The target is a bacterial transcriptional regulator of the Cro/CI family.

Target sequence, whose residues carry no prefix: MSRAKRAEAKADPADVAIGARIRLFRKARGLSQQALAEVCGVTFQQIQKYERGANRVSGSMMGRIAKAVDRKIAELHGEIAGDPDDQSSLAKLLELAKSQDVQDTLLIMGELSPRDQKVVLAVARTLRDAS

Starting antibody Fv, with heavy (H:) and light (L:) chains each numbered sequentially: VH: DVQLQESGPSLVKPSQTLSLTCSVTGDSVTSNDWSWIRKFPGNRLEYMGFVFLLGKPFYNPSLKSRISITRDTSKNQYYLDLNSVTTEDTATYYCANGLLSYWGQGTLVTVSA VL: DIVLTQSPATLSVTPGNSVSLSCRASQSIDDELHWYQQKSHESPRLLIKYATESISGIPSRFSGSGSGTDFTLSINSVETEDFGMYFCQQLFSNPYTFGGGTKLEIK

Backbone model:
């Protein structure tokens, strides 16, 4: 009864934020709400409610949604993976950037034209693959 | 730079299976959702379906009894099979990514006796 | 099936003028609408996603507006390379239907 009253009065800001991320990640993949519902085993209306924050997403459903949109559960909660044990792109980039040569490479890359960026990337791939 | 290229027959007889291949370069076939779309004579477009990143297909209900979209990760390709074709299946067939931001060039398939 | 009605069927315009193309859905589809351009002998090109969102590499003269049932693609200062077919598509409900198209042609 108390849970129903809280949900009816105003959506929990955390649930609204999770819903907004679900919508963002789904749309980034070009998925419809109906396609997401089908893969997650829920109704179309249930996905709509999740995305608005009108229904709280259970822990098991959070896992299914994360898989369906190719994201980690932590990303649905809004966490940027800065934990040393996390394999996130940001944590990996921060570890690699400890090298001054890597830092200089990133800065120089940012100053190049898109065409020249592609050239540098092609060289880097060749060196990686030849080692 | 994602590139998509359709291949397959340009002529198929009624009642046969239309089979097309989309070759993907610049991305892995397991890293995206992959779609088939067709355009009929008279400029009518129809979304046929896609295969999810995780391998599950999602089909237009009007085609569900006849369509199969599958993929081969070792060849980096995905496929359309459309069974029991009729002359009404004559169209230009396109492969595309899930967002429909990258398209193949299209291949005209004519269904004729 | 959700029906998308595009109007006008043909729109004649002098280069340099601005135009608006209409897409009306038979029911509310929120913002789940994409716009495509298809020139003769070319594949469709995504112009606008989710009614209003820009696509990298598409000229800024293309913009989208609307939500619910009424959607508009606007082209400010039409250029000669803009002539061709324009389609809307909804992704709200399977099947993901397309509109019948608007032909943009030189006046």
């Amino acid at each position: 009864m108390s849970r129903a009253k809280r949900a009816e009065a105003k959506a929990d800001p955390a649930d609204v934020a999770i819903g907004a991320r679900i919508r963002l990640f789904r749309k980034a993949r070009g998925l419809s709400q109906q396609a997401l519902a089908e893969v997650c085993g829920v109704t179309f209306q249930q996905i709509q409610k999740y995305e608005r924050g009108a229904n709280r997403v259970s822990g098991s459903m959070m896992g299914r949604i994360a898989k369906a949109v190719d994201r980690k559960i932590a990303e649905l909660h809004g966490e940027i993976a800065g934990d040393p044990d996390d394999q996130s792109s940001l944590a990996k980039l921060l570890e690699l950037a400890k090298s001054q040569d890597v830092q200089d490479t990133l800065l120089i890359m940012g100053e190049l034209s898109p065409r020249d960026q592609k050239v540098v990337l092609a060289v880097a791939r060749t060196l990686r693959d030849a080692s | 730079d994602v590139q998509l290229q359709e291949s397959g027959p340009s002529l198929v007889k009624p009642s046969q299976t239309l089979s097309l291949t989309c070759s993907v370069t610049g991305d892995s076939v397991t890293s995206n959702d992959w779609s088939w779309i067709r355009k009929f004579p008279g400029n009518r477009l129809e979304y046929m379906g896609f295969v999810f990143l995780l391998g599950k297909p999602f089909y237009n209900p009007s085609l569900k009894s006849r369509i199969s979209i599958t993929r081969d990760t070792s060849k980096n390709q995905y496929y359309l099979d459309l069974n029991s074709v009729t002359t009404e299946d004559t169209a230009t067939y396109y492969c595309a990514n899930g967002l429909l931001s990258y398209w193949g060039q299209g291949t005209l398939v004519t269904v004729s006796a | 099936d959700i029906v998308l009605t595009q109007s006008p069927a043909t729109l004649s315009v002098t280069p340099g003028n601005s135009v608006s193309l209409s897409c009306r859905a038979s029911q509310s589809i929120d913002d789940e609408l994409h716009w495509y351009q298809q020139k003769s002998h070319e594949s469709p090109r995504l112009l606008i996603k989710y009614a209003t969102e820009s696509i990298s590499g598409i000229p800024s003269r293309f913009s989208g507006s609307g939500s619910g049932t009424d959607f508009t693609l606007s082209i400010n200062s039409v250029e000669t390379e803009d002539f061709g077919m324009y389609f809307c598509q909804q992704l709200f409900s399977n099947p993901y239907t397309f509109g019948g198209g608007t032909k943009l042609e030189i006046k």

Every structure and outcome here is a computational prediction, not a measurement.

Does L:p.Phe92Tyr hurt binding? No, predicted binding is essentially unchanged. Either ring at this CDR-L3 position rests against the target's Phe44. Tyrosine adds a hydrogen bond to Gln48, without evident benefit, so we keep the starting design.

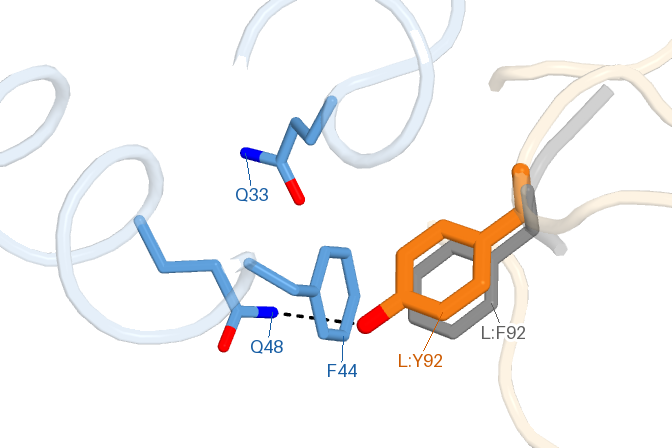
L:p.Phe92Tyr near target Gln33, Phe44 and Gln48, with the old side chain gray, the new orange and the target blue. Here and below, any dashes link polar atoms that lie close in one sampled model; the text goes by what most predictions agree on, which may be fewer bonds.

Does combining L:p.Tyr50Gln, L:p.Ser93Tyr and L:p.Asn94Leu gain or lose affinity? It loses a great deal of predicted affinity, and the complex cannot be modelled reliably. Originally, L:Tyr50 in CDR-L2 lies against Lys27 and hydrogen-bonds to its backbone. In CDR-L3, L:Ser93 grazes Gln34 and L:Asn94 bonds to it through its own backbone. We cannot single out a culprit.

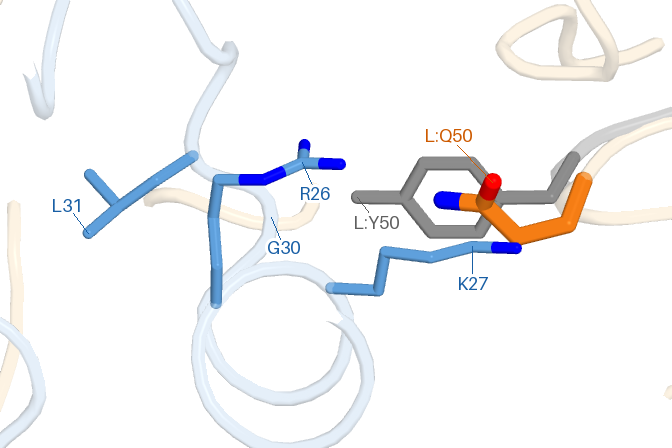
L:p.Tyr50Gln, overlaid on the earlier pose, near target Arg26, Lys27, Gly30 and Leu31.

Do L:p.Asp31Glu, L:p.Tyr50Glu and L:p.Glu53Tyr make the antibody stick better? No, predicted binding is far worse, with no dependable placement. All three original residues engage Lys27: L:Asp31 in CDR-L1 forms salt bridges to it and Arg23, and L:Glu53 in CDR-L2 adds another. The mutant is no less acidic, so where the charges and ring sit may matter.

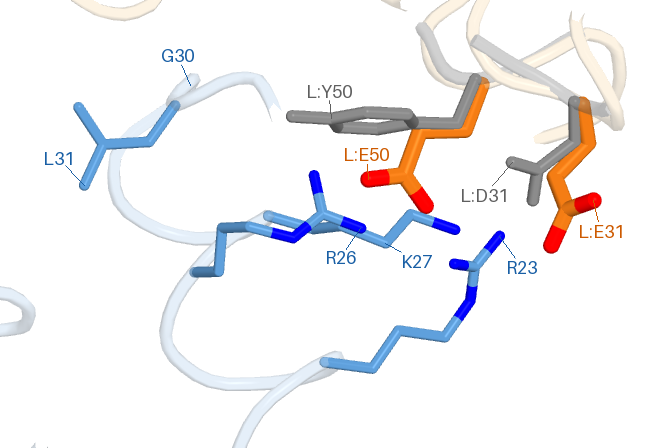
L:p.Tyr50Glu and L:p.Asp31Glu, overlaid on the earlier pose, near target Arg23, Arg26 and Lys27.

Does H:p.Phe58Ile hurt? Yes, it weakens predicted binding. Isoleucine at this CDR-H2 position still meets Ala35 and Glu38 on a target helix. Nearby H:Phe52 trades Ala35 for Ala68, and L:Ser93 gains a hydrogen bond to Gln34. Perhaps a flat ring covers this helix better than a smaller, branched side chain.

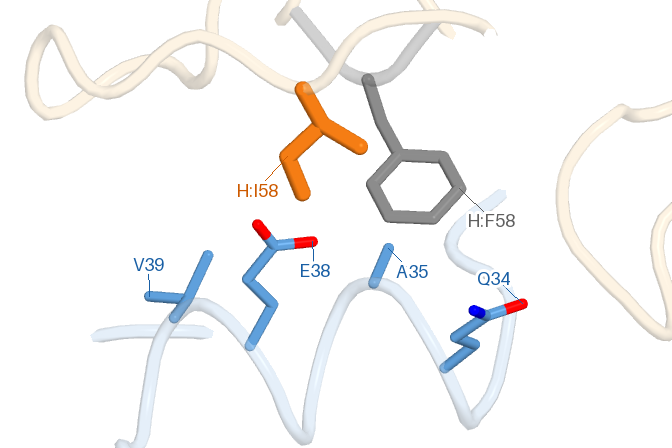
H:p.Phe58Ile near target Gln34, Ala35, Glu38 and Val39.

What happens to affinity with H:p.Phe50Trp, H:p.Leu99Ser and L:p.Asp31Tyr? It is predicted to fall steeply, and the binding position becomes uncertain. Before, H:Phe50 in CDR-H2 nestles against Leu31 and Ala35, while H:Leu99 in CDR-H3 skims Lys27 through Gly30. Crowding by tryptophan, the smaller serine or removal of L:Asp31's charge could each contribute.

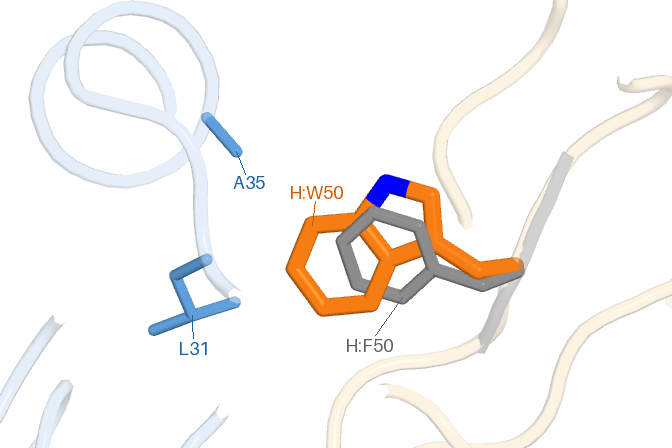
H:p.Phe50Trp, overlaid on the earlier pose, near target Leu31 and Ala35.

Would H:p.Asp33Trp tighten binding? No, the prediction is far worse and yields no trustworthy arrangement. This CDR-H1 aspartate forms a salt bridge with Arg29. Tryptophan removes the charge and adds much bulk, and this mutant alone cannot separate those effects.

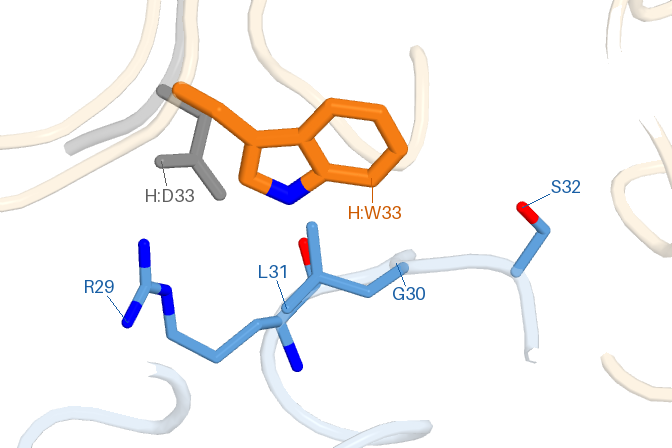
H:p.Asp33Trp, overlaid on the earlier pose, near target Arg29, Gly30, Leu31 and Ser32.

Do H:p.Lys56Gly, L:p.Phe92Tyr and L:p.Ser93Ile harm binding? Yes, severely in the prediction, which leaves the docking unresolved. H:Lys56 in CDR-H2 leans on Val39 and hydrogen-bonds to the Glu38 backbone; glycine has no side chain to offer. Since the tyrosine was neutral alone, suspicion falls on the glycine or the isoleucine beside Gln34.

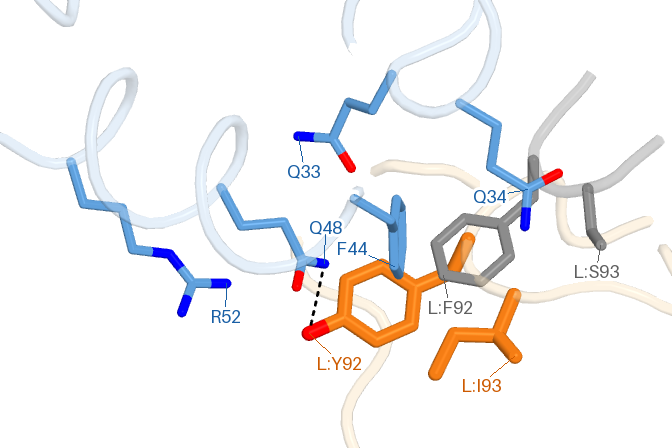
L:p.Phe92Tyr and L:p.Ser93Ile near target Gln34, Phe44 and Gln48.

Is affinity gained or lost with H:p.Leu54Lys, L:p.Asp31Asn and L:p.Tyr50Leu? Much predicted affinity is lost, and no credible complex emerges. H:Leu54 in CDR-H2 rests on Lys67, where another lysine might be repelled. The other substitutions remove an acid and a ring from around Lys27, so several causes are plausible.

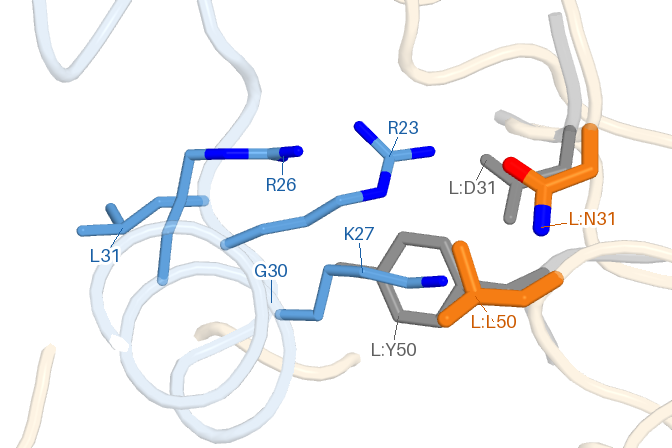
L:p.Tyr50Leu and L:p.Asp31Asn, overlaid on the earlier pose, near target Arg23, Arg26 and Lys27.

Do H:p.Phe58Tyr, L:p.Tyr50Leu and L:p.Glu53Lys improve the grip? No, modelled binding is far worse, without a reliable fit. Position H:58 keeps a ring for Ala35 and Glu38, but Lys27 loses its tyrosine partner, and its salt-bridging glutamate turns positive. Repulsion is a reasonable, untested explanation.

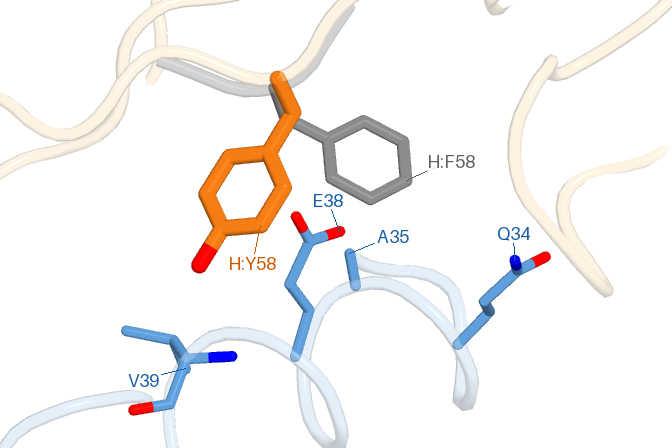
H:p.Phe58Tyr, overlaid on the earlier pose, near target Ala35, Glu38 and Val39.

Do H:p.Leu53Asn, L:p.Leu91Arg and L:p.Ser93Thr hurt? No, they help predicted binding, and this mutant becomes the best design so far. In CDR-L3, leucine only brushes Gly30 and Ser32, whereas arginine hydrogen-bonds to the Gly30 backbone; threonine, like serine, grazes Gln34. In CDR-H2, asparagine replaces leucine's contact with Asp70 with light touches on Arg29, Lys67, Ala68 and Asp70. The new bond may help, but all three substitutions go forward with shared credit.

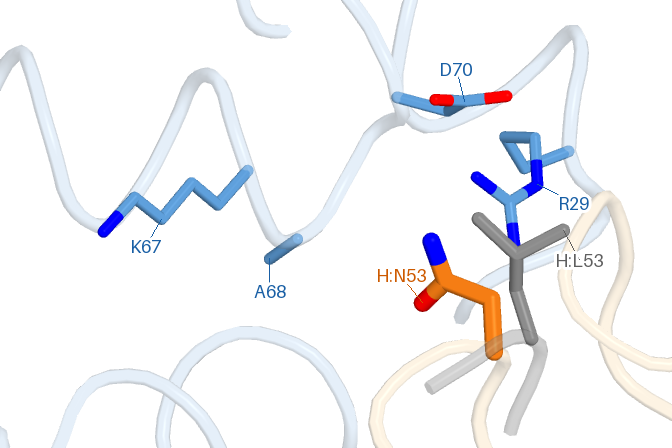
H:p.Leu53Asn near target Arg29, Lys67, Ala68 and Asp70.

Does H:p.Phe52Trp gain or lose affinity against the best design so far? It loses predicted affinity. Phenylalanine in CDR-H2 covers Leu31, Ala35 and Val39, and tryptophan keeps these while adding Leu36 and Ala68. Those contacts do not explain the loss, though the larger ring may fit awkwardly.

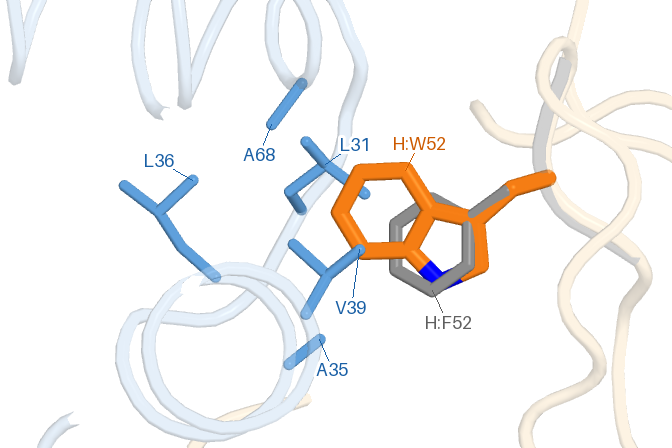
H:p.Phe52Trp near target Leu31, Ala35, Leu36, Val39 and Ala68.

Does L:p.Phe92Tyr make this version stick better? No, predicted binding stays roughly where it was, and phenylalanine remains. Tyrosine again lies against Phe44, now without the bond to Gln48. The hydroxyl appears dispensable in both backgrounds.

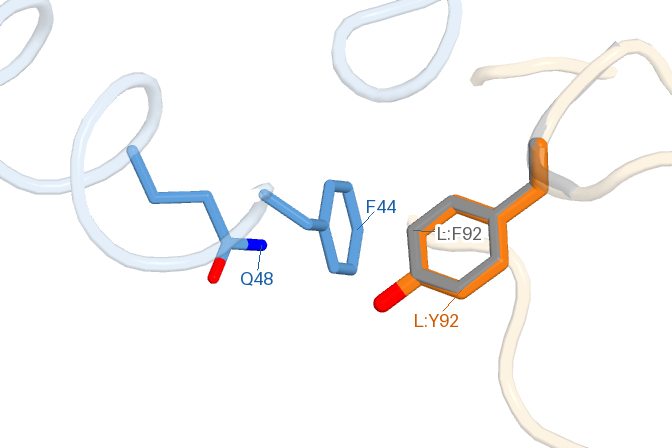
L:p.Phe92Tyr near target Phe44 and Gln48.

Does H:p.Asp33Gln hurt? Yes, predicted binding weakens. Glutamine exchanges the Arg29 salt bridge for hydrogen bonds to the backbone of Arg29 and Gly30, and presses against Leu31. Meanwhile H:Phe50 loses Leu31, H:Phe52 loses Ala35, and H:Lys56 loses its bond to Glu38. The longer side chain may displace its neighbours.

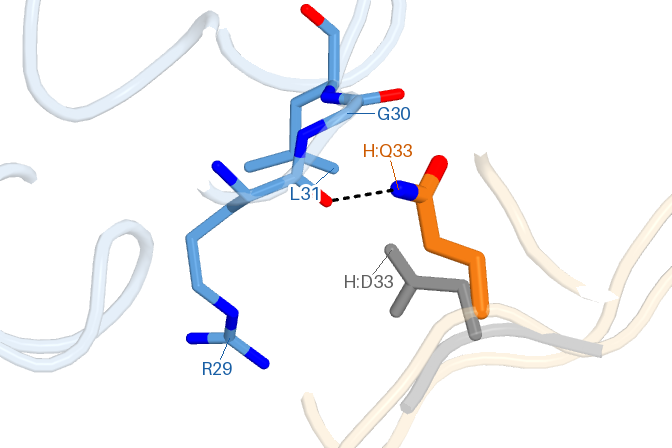
H:p.Asp33Gln near target Arg29, Gly30 and Leu31.

Does H:p.Asp33Asn raise or lower affinity? It raises predicted affinity, giving a new best design so far. The salt bridge gives way to a hydrogen bond with the Arg29 backbone, and the backbone of H:Ser31 also bonds to Arg29. So the charge is dispensable. Considering glutamine and tryptophan too, we can infer that this position suits a short polar side chain.

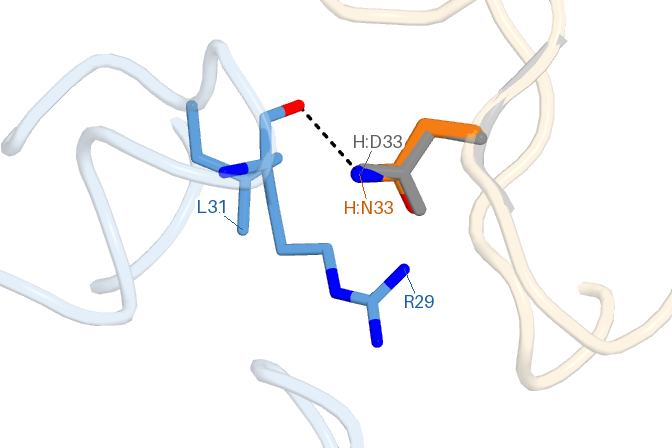
H:p.Asp33Asn near target Arg29 and Leu31.

Do H:p.Phe52Met, H:p.Phe58Gln and L:p.Asp31Phe strengthen binding? No, it is predicted to be far worse. Methionine keeps Leu31 and Val39 but drops Ala35. Glutamine hydrogen-bonds to Glu38 in place of the ring's packing, and L:Phe31 finds no lasting partner where aspartate bridged Arg23 and Lys27. H:Asn33 gains Leu31, but H:Lys56 lets go of Glu38 and Val39, and H:Asn53 loses a bond it had by now formed to the Lys67 backbone. The damage is too widespread to assign to one substitution.

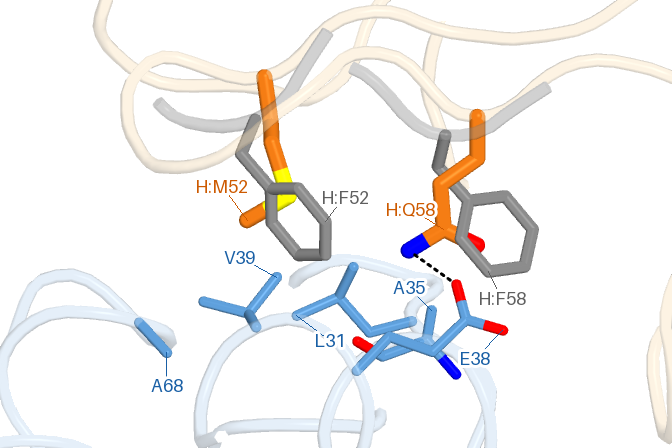
H:p.Phe52Met and H:p.Phe58Gln near target Leu31, Ala35, Glu38 and Val39.

Does H:p.Phe52His hurt? No, it helps predicted binding and is carried forward. Histidine keeps Leu31 and Val39, gives up Ala35, and both touches Ala68 and hydrogen-bonds to its backbone. H:Phe58 gains Val39, H:Phe50 loses Ala35, and H:Lys56 now rests against Glu38 instead of bonding to it. Tryptophan also reached Ala68, so the advantage probably lies in a compact ring that can make that hydrogen bond.

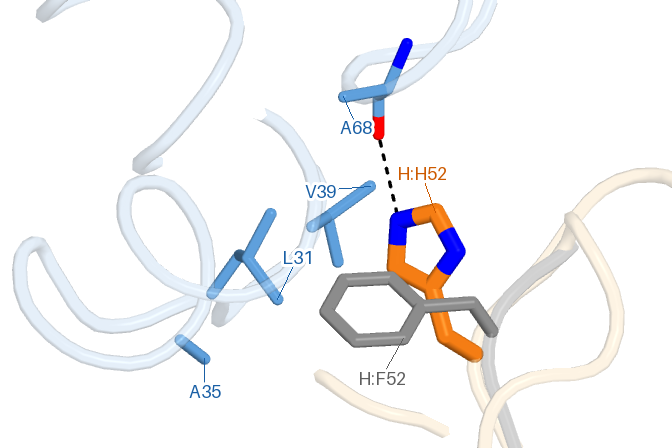
H:p.Phe52His near target Leu31, Ala35, Val39 and Ala68.

Does H:p.Gly98Trp gain or lose affinity? It loses heavily in the prediction, with no convincing docked structure. This CDR-H3 glycine sits just within reach of Arg29 and Gly30. There may be no room for tryptophan, or the loop may need glycine's flexibility.

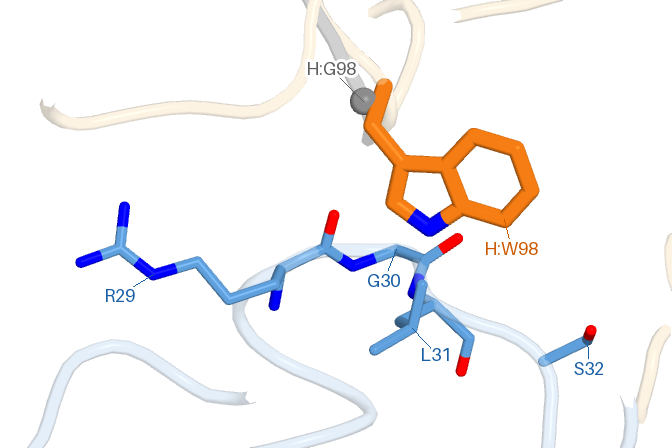
H:p.Gly98Trp, overlaid on the earlier pose, near target Arg29, Gly30, Leu31 and Ser32.

The best design overall carries H:p.Asp33Asn, H:p.Phe52His, H:p.Leu53Asn, L:p.Leu91Arg and L:p.Ser93Thr. It is predicted to bind far better than the start, with a confidently modelled interface.

Its sequence: VH: DVQLQESGPSLVKPSQTLSLTCSVTGDSVTSNNWSWIRKFPGNRLEYMGFVHNLGKPFYNPSLKSRISITRDTSKNQYYLDLNSVTTEDTATYYCANGLLSYWGQGTLVTVSA VL: DIVLTQSPATLSVTPGNSVSLSCRASQSIDDELHWYQQKSHESPRLLIKYATESISGIPSRFSGSGSGTDFTLSINSVETEDFGMYFCQQRFTNPYTFGGGTKLEIK

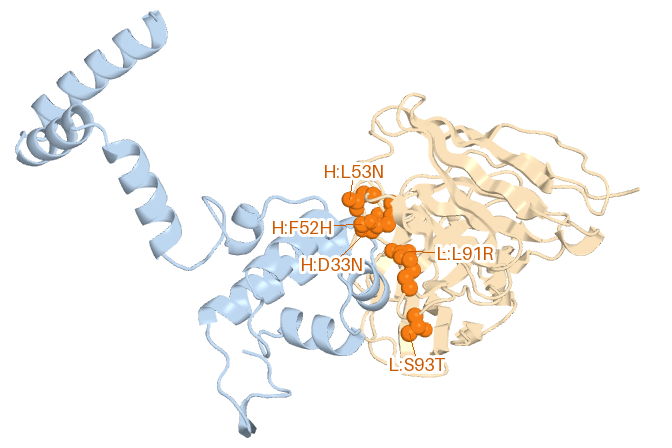
The whole final complex, with the target pale blue, the binder pale orange and side chains that differ from the start as orange spheres.

What, then, does this target want? At its basic patch of Arg23, Arg26 and Lys27, the predictions favor keeping the acids L:Asp30, L:Asp31, L:Glu32 and L:Glu53, with L:Tyr50 against Lys27. Every mutant that altered this group fares far worse, although each carries several substitutions.

Along Leu31, Ala35, Glu38 and Val39, they favor moderately sized rings: phenylalanine at H:50 and H:58 and histidine at H:52, flanked by H:Lys56, with H:Leu54 on Lys67. The target's Phe44 accepts phenylalanine or tyrosine at L:92, while L:Asn94 and L:Tyr96 hold Gln34 and Ser32.

They also favor polar side chains that reach the target's backbone: H:Asn33 to Arg29 and H:His52 to Ala68, each supported by a single substitution, and less certainly L:Arg91 to Gly30 and H:Asn53 to Lys67. They disfavor tryptophan at H:33, H:52 and H:98, glutamine at H:33 and isoleucine at H:58. On this surface, a well-fitting side chain appears to matter more than extra contacts.